# Fitting a minibinder to the helices and loops of NrdR

This site on NrdR, a bacterial transcriptional repressor, poses a problem of mixed chemistry: aliphatic and aromatic side chains lie among lysines, arginines and aspartates. A binder has to cover the oily surface without stripping nearby charges of water and leaving them unpaired.

Target sequence: MKCPFCGHLEDRVIDSRAGGAGEVIRRRRECASCERRFTTYERVEDILPTVVKKDGRRESFDRQKLVRGLRIACNKRPVSTDQIEAIADAIEREAQESERREILSTELGERVMNHLRTLDEVAYVRFASVYRSFRDIDQFMVELGKLVKAKAP

Starting binder, 90 residues with three helices: DPIEKIIKIFEDIADFLEEYLENGEDFFESPSNSKKHRKRVAKYLKVLRLIIKVLKRLDRRNKGSKKSEKEQVREVLKVRETAQKEVKKQ

Folding the sequences together gives this model.
Amino acid sequence: MKCPFCGHLEDRVIDSRAGGAGEVIRRRRECASCERRFTTYERVEDILPTVVKKDGRRESFDRQKLVRGLRIACNKRPVSTDQIEAIADAIEREAQESERREILSTELGERVMNHLRTLDEVAYVRFASVYRSFRDIDQFMVELGKLVKAKAP
Amino acid sequence: DPIEKIIKIFEDIADFLEEYLENGEDFFESPSNSKKHRKRVAKYLKVLRLIIKVLKRLDRRNKGSKKSEKEQVREVLKVRETAQKEVKKQ
């Protein structure tokens, strides 16, 4: 680690302690050249893929935009804020663990729909109708039929 | 009673589609495709409003009827199929 006092690149770790419920490791270091001591913090790098839109444009992965879309689809549905946040967390974690540089917006939408389908069928149809853009009217009609059959005795 | 429940669900979806068309953001579509996408959503809303209208008439006709819930669900599925066929003819 480059010494902040003299710029020498070598040091020794003289103490290590976990902090932040194990999310951060604090290290006390001593410069091999000037012998001054300094503290460094280690944490997992947060690497999220770039989102590739249908027209090829790229934008950063934006968790707040995802949460806003979920809130709109779940408006006036029996879906809690905690459930919406849990979906966003799961998708974000999946994206981080993939170690991919890019994700298609269509793939992201499919993941959201998979989570919504198990949570609330109406929110799923709302989201799919607007955000996935069913290929044609027949696909929309199939989804309506599924809602009807789910209400059968 | 199941027809009334289905009408409420379909009205919920129709109201959501209408709100999207008036004020909604396009999260997954590019601005260049927004107009075409909204035309598709408008078609879904039109069909759904037609289905709701027919189901409301059916519900009124079934008041005082002793039809089972299974029979009522079958009637709803037939209304959906008829509406789908009518839209394809246009």
């Amino acid at each position: 680690m480059k010494c902040p006092f003299c710029g020498h690149l070598e040091d020794r770790v003289i103490d290590s302690r976990a902090g932040g419920a194990g999310e951060v490791i604090r290290r006390r270091r001593e410069c091999a050249s000037c012998e001054r001591r300094f503290t460094t913090y280690e944490r997992v790098e947060d690497i999220l893929p770039t989102v590739v839109k249908k027209d090829g444009r790229r934008e950063s992965f934006d968790r707040q935009k995802l949460v806003r879309g979920l809130r709109i689809a779940c408006n006036k549905r029996p879906v809690s804020t905690d459930q919406i946040e849990a979906i966003a967390d799961a998708i974000e974690r999946e994206a981080q663990e993939s170690e991919r540089r890019e994700i298609l917006s269509t793939e992201l939408g499919e993941r959201v729909m998979n989570h919504l389908r198990t949570l609330d069928e109406v929110a799923y149809v709302r989201f799919a109708s607007v955000y996935r853009s069913f290929r044609d009217i027949d696909q929309f009609m199939v989804e309506l039929g599924k809602l009807v059959k789910a209400k059968a005795p | 009673d199941p027809i009334e429940k289905i009408i409420k669900i379909f009205e919920d979806i129709a109201d959501f589609l209408e709100e999207y068309l008036e004020n909604g953001e396009d999260f997954f579509e590019s601005p260049s495709n927004s107009k075409k996408h909204r035309k598709r959503v408008a078609k879904y809303l039109k069909v759904l409003r037609l289905i709701i209208k027919v189901l409301k008439r059916l519900d009124r006709r079934n008041k005082g009827s002793k039809k089972s819930e299974k029979e009522q669900v079958r009637e709803v599925l037939k209304v959906r199929e008829t509406a789908q066929k009518e839209v394809k003819k246009q």

All structures and outcomes here were computed, and none was confirmed by experiment. Each design was made from, and compared with, the best design so far.

## The binder's loop and flanking helices

The first design examined N23K/S30D, which enhanced predicted binding. In the binder's loop, S30 had hydrogen-bonded to target D55. D30 bonded to that residue's backbone and formed a salt bridge with target R57, which may have outweighed having two acids close together. Position 23, in helix 1, had no lasting contact before or after, although its contribution was not isolated. Both mutations were carried forward.

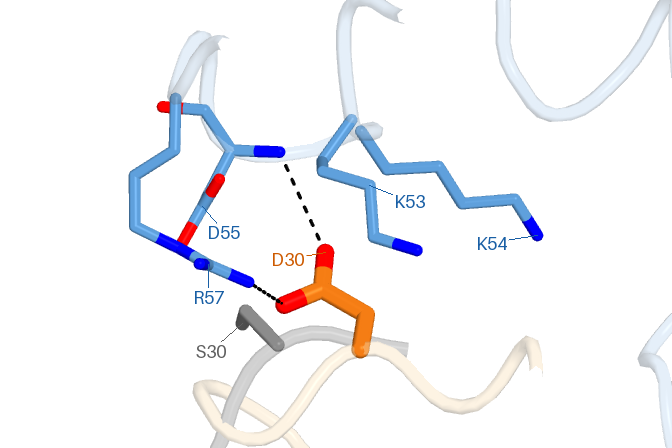
S30D with target K53, K54, D55 and R57, showing the old side chain in gray, the new one in orange and target residues in blue. These views use one predicted model apiece and draw its polar contacts as dashes; the text counts only contacts that most of the models share.

With F10W/F27D introduced, predicted affinity fell. In helix 1, W10 lay against target L144 and V148 just as phenylalanine had. In the loop, F27 had rested on target K65 and G69, whereas D27 paired with target R68. An exposed salt bridge may have been poor compensation for the ring's packing. Neither mutation was kept.

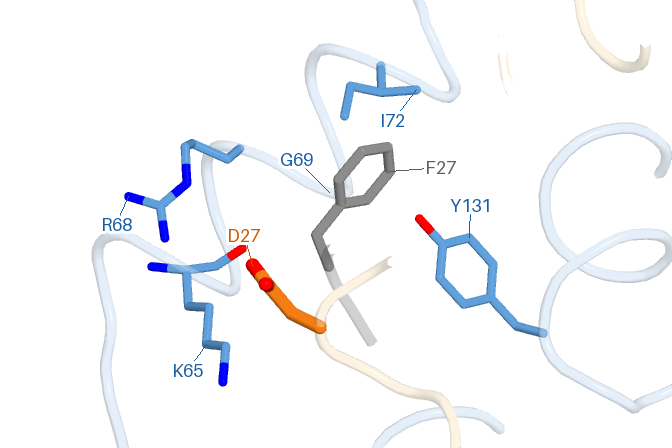
F27D with target K65, R68, G69, I72 and Y131.

Checked in silico, F16Q/P31L looked like a downgrade and was dropped. F16, in helix 1, had spanned target I72, A73, R126 and V130. Glutamine reached only R126, gaining a hydrogen bond but giving up the nonpolar partners. That loss plausibly mattered more than the new contact between loop residue L31 and target T106.

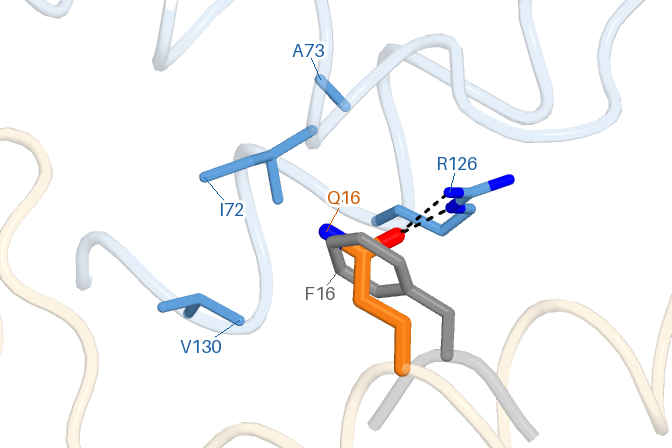
F16Q with target I72, A73, R126 and V130.

The L17W/Y44V variant was predicted to bind far less tightly than the best design so far. In helix 1, W17 replaced a glancing leucine, hydrogen-bonding to target S129 and pressing on target F140. In helix 2, valine kept tyrosine's contacts with target I137 and F140 but lost S129 and F134. The smaller side chain at 44, crowding at 17, or both could have been responsible. The pair was discarded.

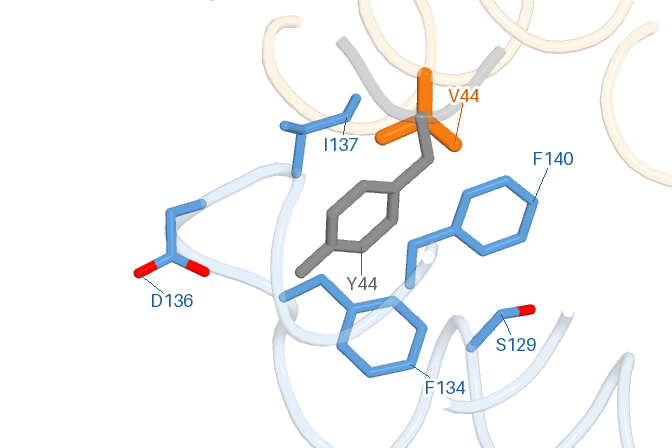
Y44V with target S129, F134, D136, I137 and F140.

Computed binding went down with F10L/F28Y. L10 only grazed target L144, where phenylalanine had covered both L144 and V148. In the loop, Y28 left target G69 and F127 for K65, L66 and L108, and bonded to the target backbone at K53 and D62. Its hydroxyl may have drawn the ring into a different position, but the thinner packing at 10 could equally explain the result. Both phenylalanines stayed.

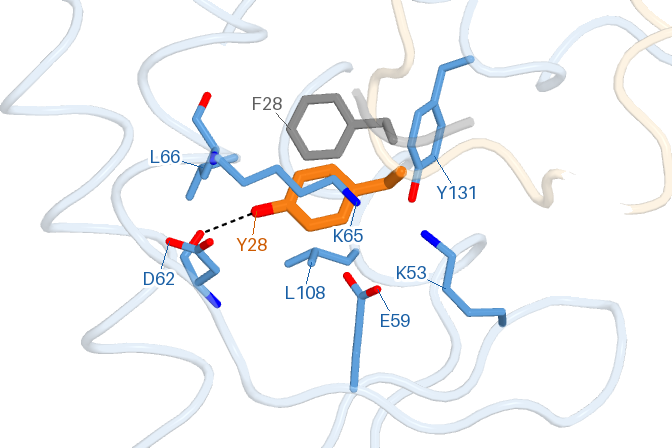
F28Y with target K53, D62, K65, L66, L108 and Y131.

## Along the target's C-terminal helix

The next design examined R80M/Q84L, in helix 3, and modelled binding was enhanced. R80 had hydrogen-bonded to the backbone of target M141, and Q84 to target D138. Those bonds disappeared, but M80 spread across target M141, L144 and V148, while L84 met target I137 and M141. Nonpolar side chains probably suited this hydrophobic stripe better. Binder F27 also gained contacts with target A73, F127 and V130. Both mutations were carried forward.

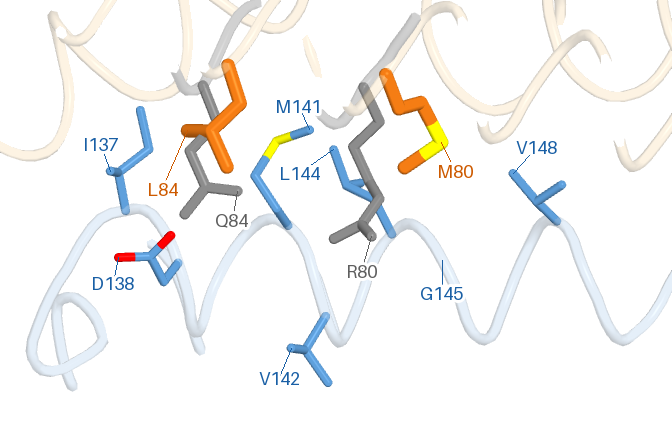
R80M/Q84L with target I137, D138, M141, L144 and V148.

With I9E/K43M introduced, predicted affinity rose. In helix 1, E9 preserved isoleucine's contact with target V122 and added a salt bridge to target K151, since glutamate offers a short nonpolar stem as well as a charge. In helix 2, M43 touched target I137 less than lysine had. The salt bridge was therefore the more obvious explanation, though it was not tested alone. Both mutations were kept.

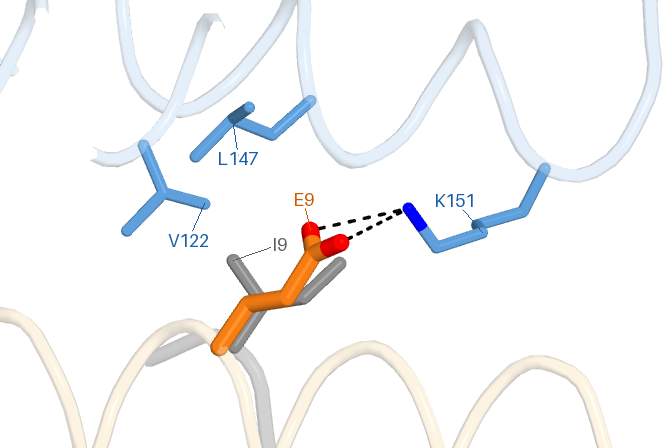
I9E with target V122, L147 and K151.

## The central hydrophobic patch and its edges

In silico, F16Y/L17M looked like a step down. Y16 retained the ring's contacts with target I72, R126 and V130 and added A73, while M17 settled against target S129, V130 and F140. These local gains did not explain the outcome. Binder F27 did lose target I72 and A73, so the new side chains may have disturbed a neighbor. Neither was retained.

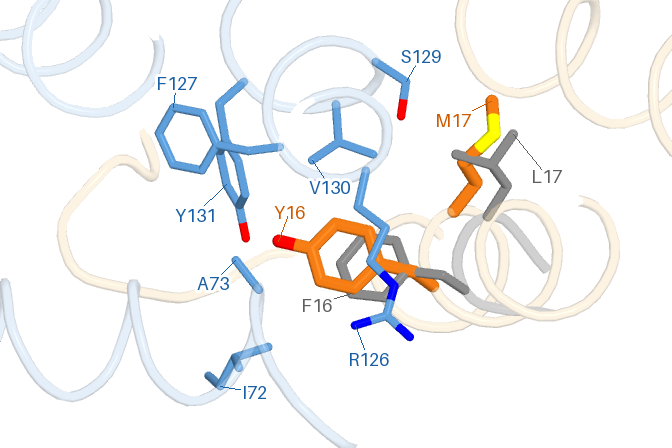
F16Y/L17M with target I72, A73, R126, S129 and V130.

The I6T/F16L variant was expected to bind far less tightly than the best design so far, and was set aside. Both mutations shrank side chains on helix 1. T6 merely brushed target V148 and K151, which isoleucine had covered, and L16 kept target R126 but lost I72 and V130. Binder D12 also lost its salt bridge to target R126, suggesting a looser fit along the helix.

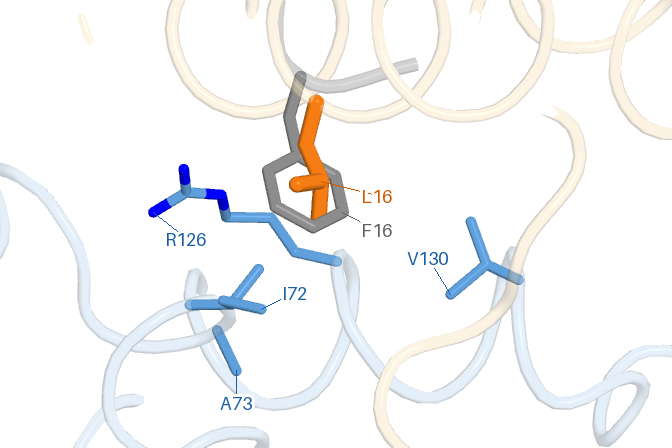
F16L with target I72, A73, R126 and V130.

Predicted binding went down with F28Q/V73W. Loop residue F28 had nestled among target K65, L66, G69, F127 and Y131. Glutamine preserved only the main-chain hydrogen bond to target K53, which needs no particular side chain. In helix 3, W73 added target P153 to valine's contacts, apparently too little to offset the vacated pocket. Both mutations were dropped.

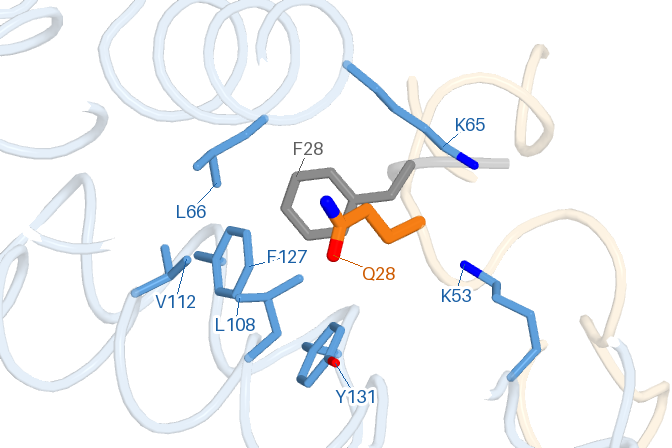
F28Q with target K53, K65, L66, F127 and Y131.

## Polar contacts around the patch

Another design examined D12W/R40Y, which greatly diminished computed binding. In helix 1, D12 had formed salt bridges with target R77 and R126 and touched V122. Tryptophan only leaned on R77. Position 40, in helix 2, stayed at the fringe near target S133 and R135, so the lost charge pairing was the likelier cause. Neither mutation was kept.

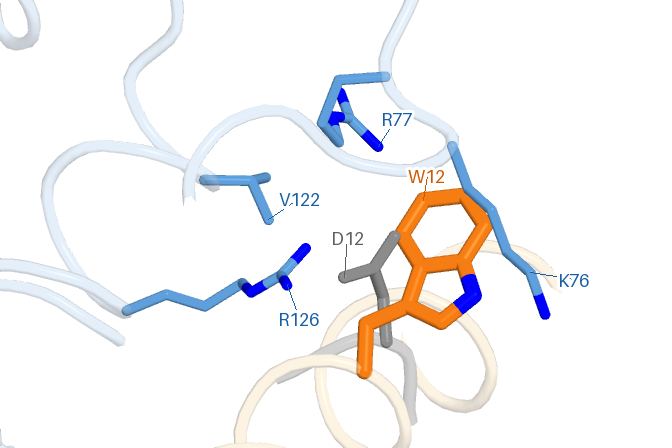
D12W with target K76, R77, V122 and R126.

With L17K/D30E introduced, modelled affinity fell sharply. By this stage, binder D30 hydrogen-bonded to target S105, Y131 and the backbone of K54. The longer glutamate gained a salt bridge with target K53 but lost Y131. K17 bonded to the backbone of target S129 and lay against V130, perhaps at the cost of partly burying its charge. Either change could have hurt, and both were discarded.

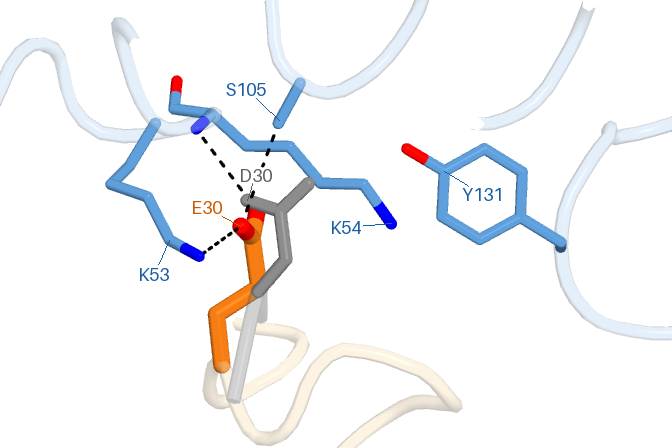
D30E with target K53, K54, S105 and Y131.

Checked computationally, L17Y/Y44Q looked like a large downgrade. Binder Y44 had hydrogen-bonded to target S133 and the backbone of F134, and lay against F134, I137 and F140. Glutamine held only I137 and F140. Y17 engaged target S129 and F140 much as tryptophan had. This design again combined a bulkier 17 with removal of the ring at 44, so the effects could not be separated. It was not kept.

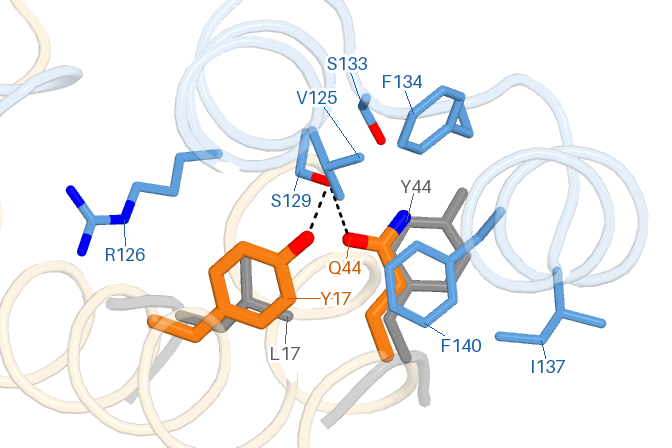
L17Y/Y44Q with target S129, S133, F134, I137 and F140.

The E9T/D12S variant was predicted to bind less tightly than the best design so far. The short, neutral replacements hardly reached the target, giving up the salt bridges to its K151, R77 and R126 and the packing against its V122. This supported the inference that helix 1 benefited from acids facing these basic residues. Both acids stayed.

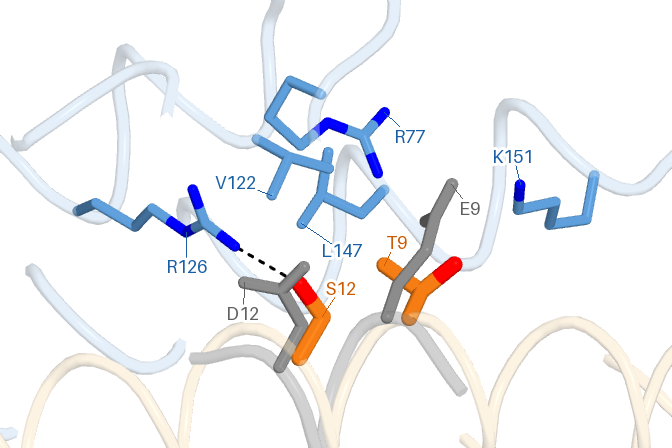
E9T/D12S with target R77, V122, R126, L147 and K151.

## Aromatic contacts on helices 1 and 2

Computed binding went down steeply with F16I/M43F. Like glutamine and leucine before it, I16 contacted target R126 but not I72 or V130, suggesting that hydrophobicity could not substitute for the ring's reach. Binder D12 also lost its salt bridge with target R77. F43 made firmer contact with target I137, but the pair was rejected.

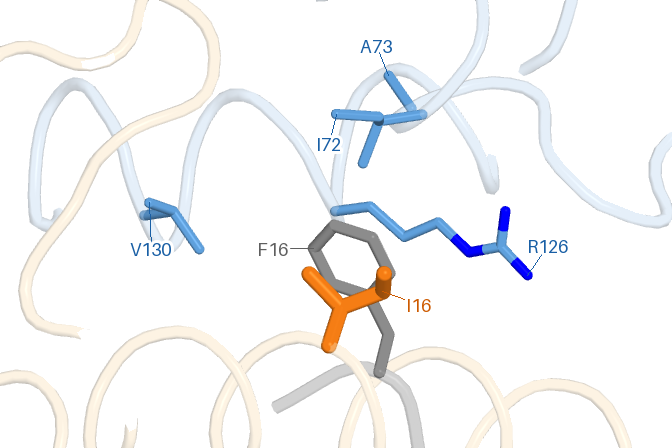
F16I with target I72, A73, R126 and V130.

P2K/Y44F was examined next, and it diminished predicted binding. F44 kept the ring's packing and extended it to target S129 and D136, but without a hydroxyl it lost the hydrogen bonds to target S133 and F134. At the start of helix 1, K2 bonded to the backbone of target A150, where proline had only skimmed K151. Binder K5 and I6 meanwhile lost contact with target K151. Either site may have contributed, and neither mutation was kept.

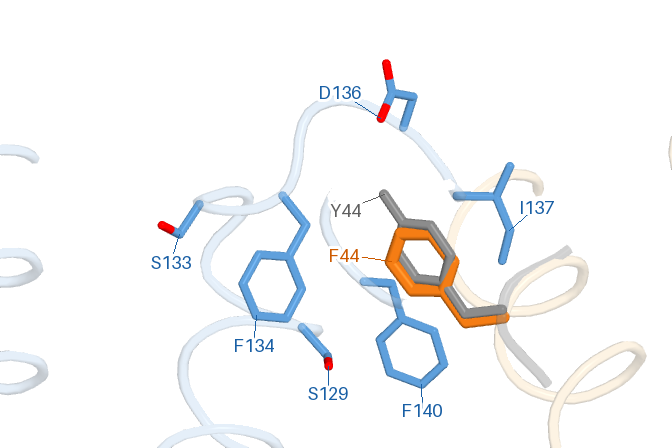
Y44F with target S129, S133, F134, D136, I137 and F140.

## The whole interface

The best design overall carried I9E/N23K/S30D/K43M/R80M/Q84L. It was predicted to bind far better than the starting binder, and its interface was modelled with confidence.

Final sequence: DPIEKIIKEFEDIADFLEEYLEKGEDFFEDPSNSKKHRKRVAMYLKVLRLIIKVLKRLDRRNKGSKKSEKEQVREVLKVMETALKEVKKQ

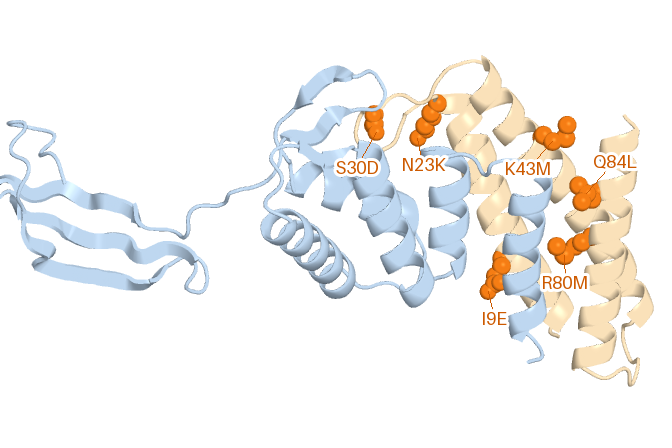
The final complex, with the target in pale blue, the binder in pale orange and side chains that differ from the start as orange spheres.

The predictions favored an aromatic center, a nonpolar flank and well-placed acids, although mutations came in pairs and individual roles remain inferences. At the center, they favored binder F16 across target I72, R126 and V130, binder F27 and F28 against target F127 and Y131, and binder Y44 supplying both ring and hydroxyl near target S133 and F134. Along the target's hydrophobic stripe from I137 to V148, they favored nonpolar binder residues such as I6, F10, M80 and L84.

At the edges, the preferred pairings were binder E9 with target K151, binder D12 with target R77 and R126, and binder D30 with target K54, S105 and Y131. The predictions argued against replacing the central rings, even with close relatives, and against neutralizing the helix 1 acids or putting a longer or bulkier residue in place of binder L17. New contacts seldom paid when they came with the loss of existing aromatic packing or charge pairs.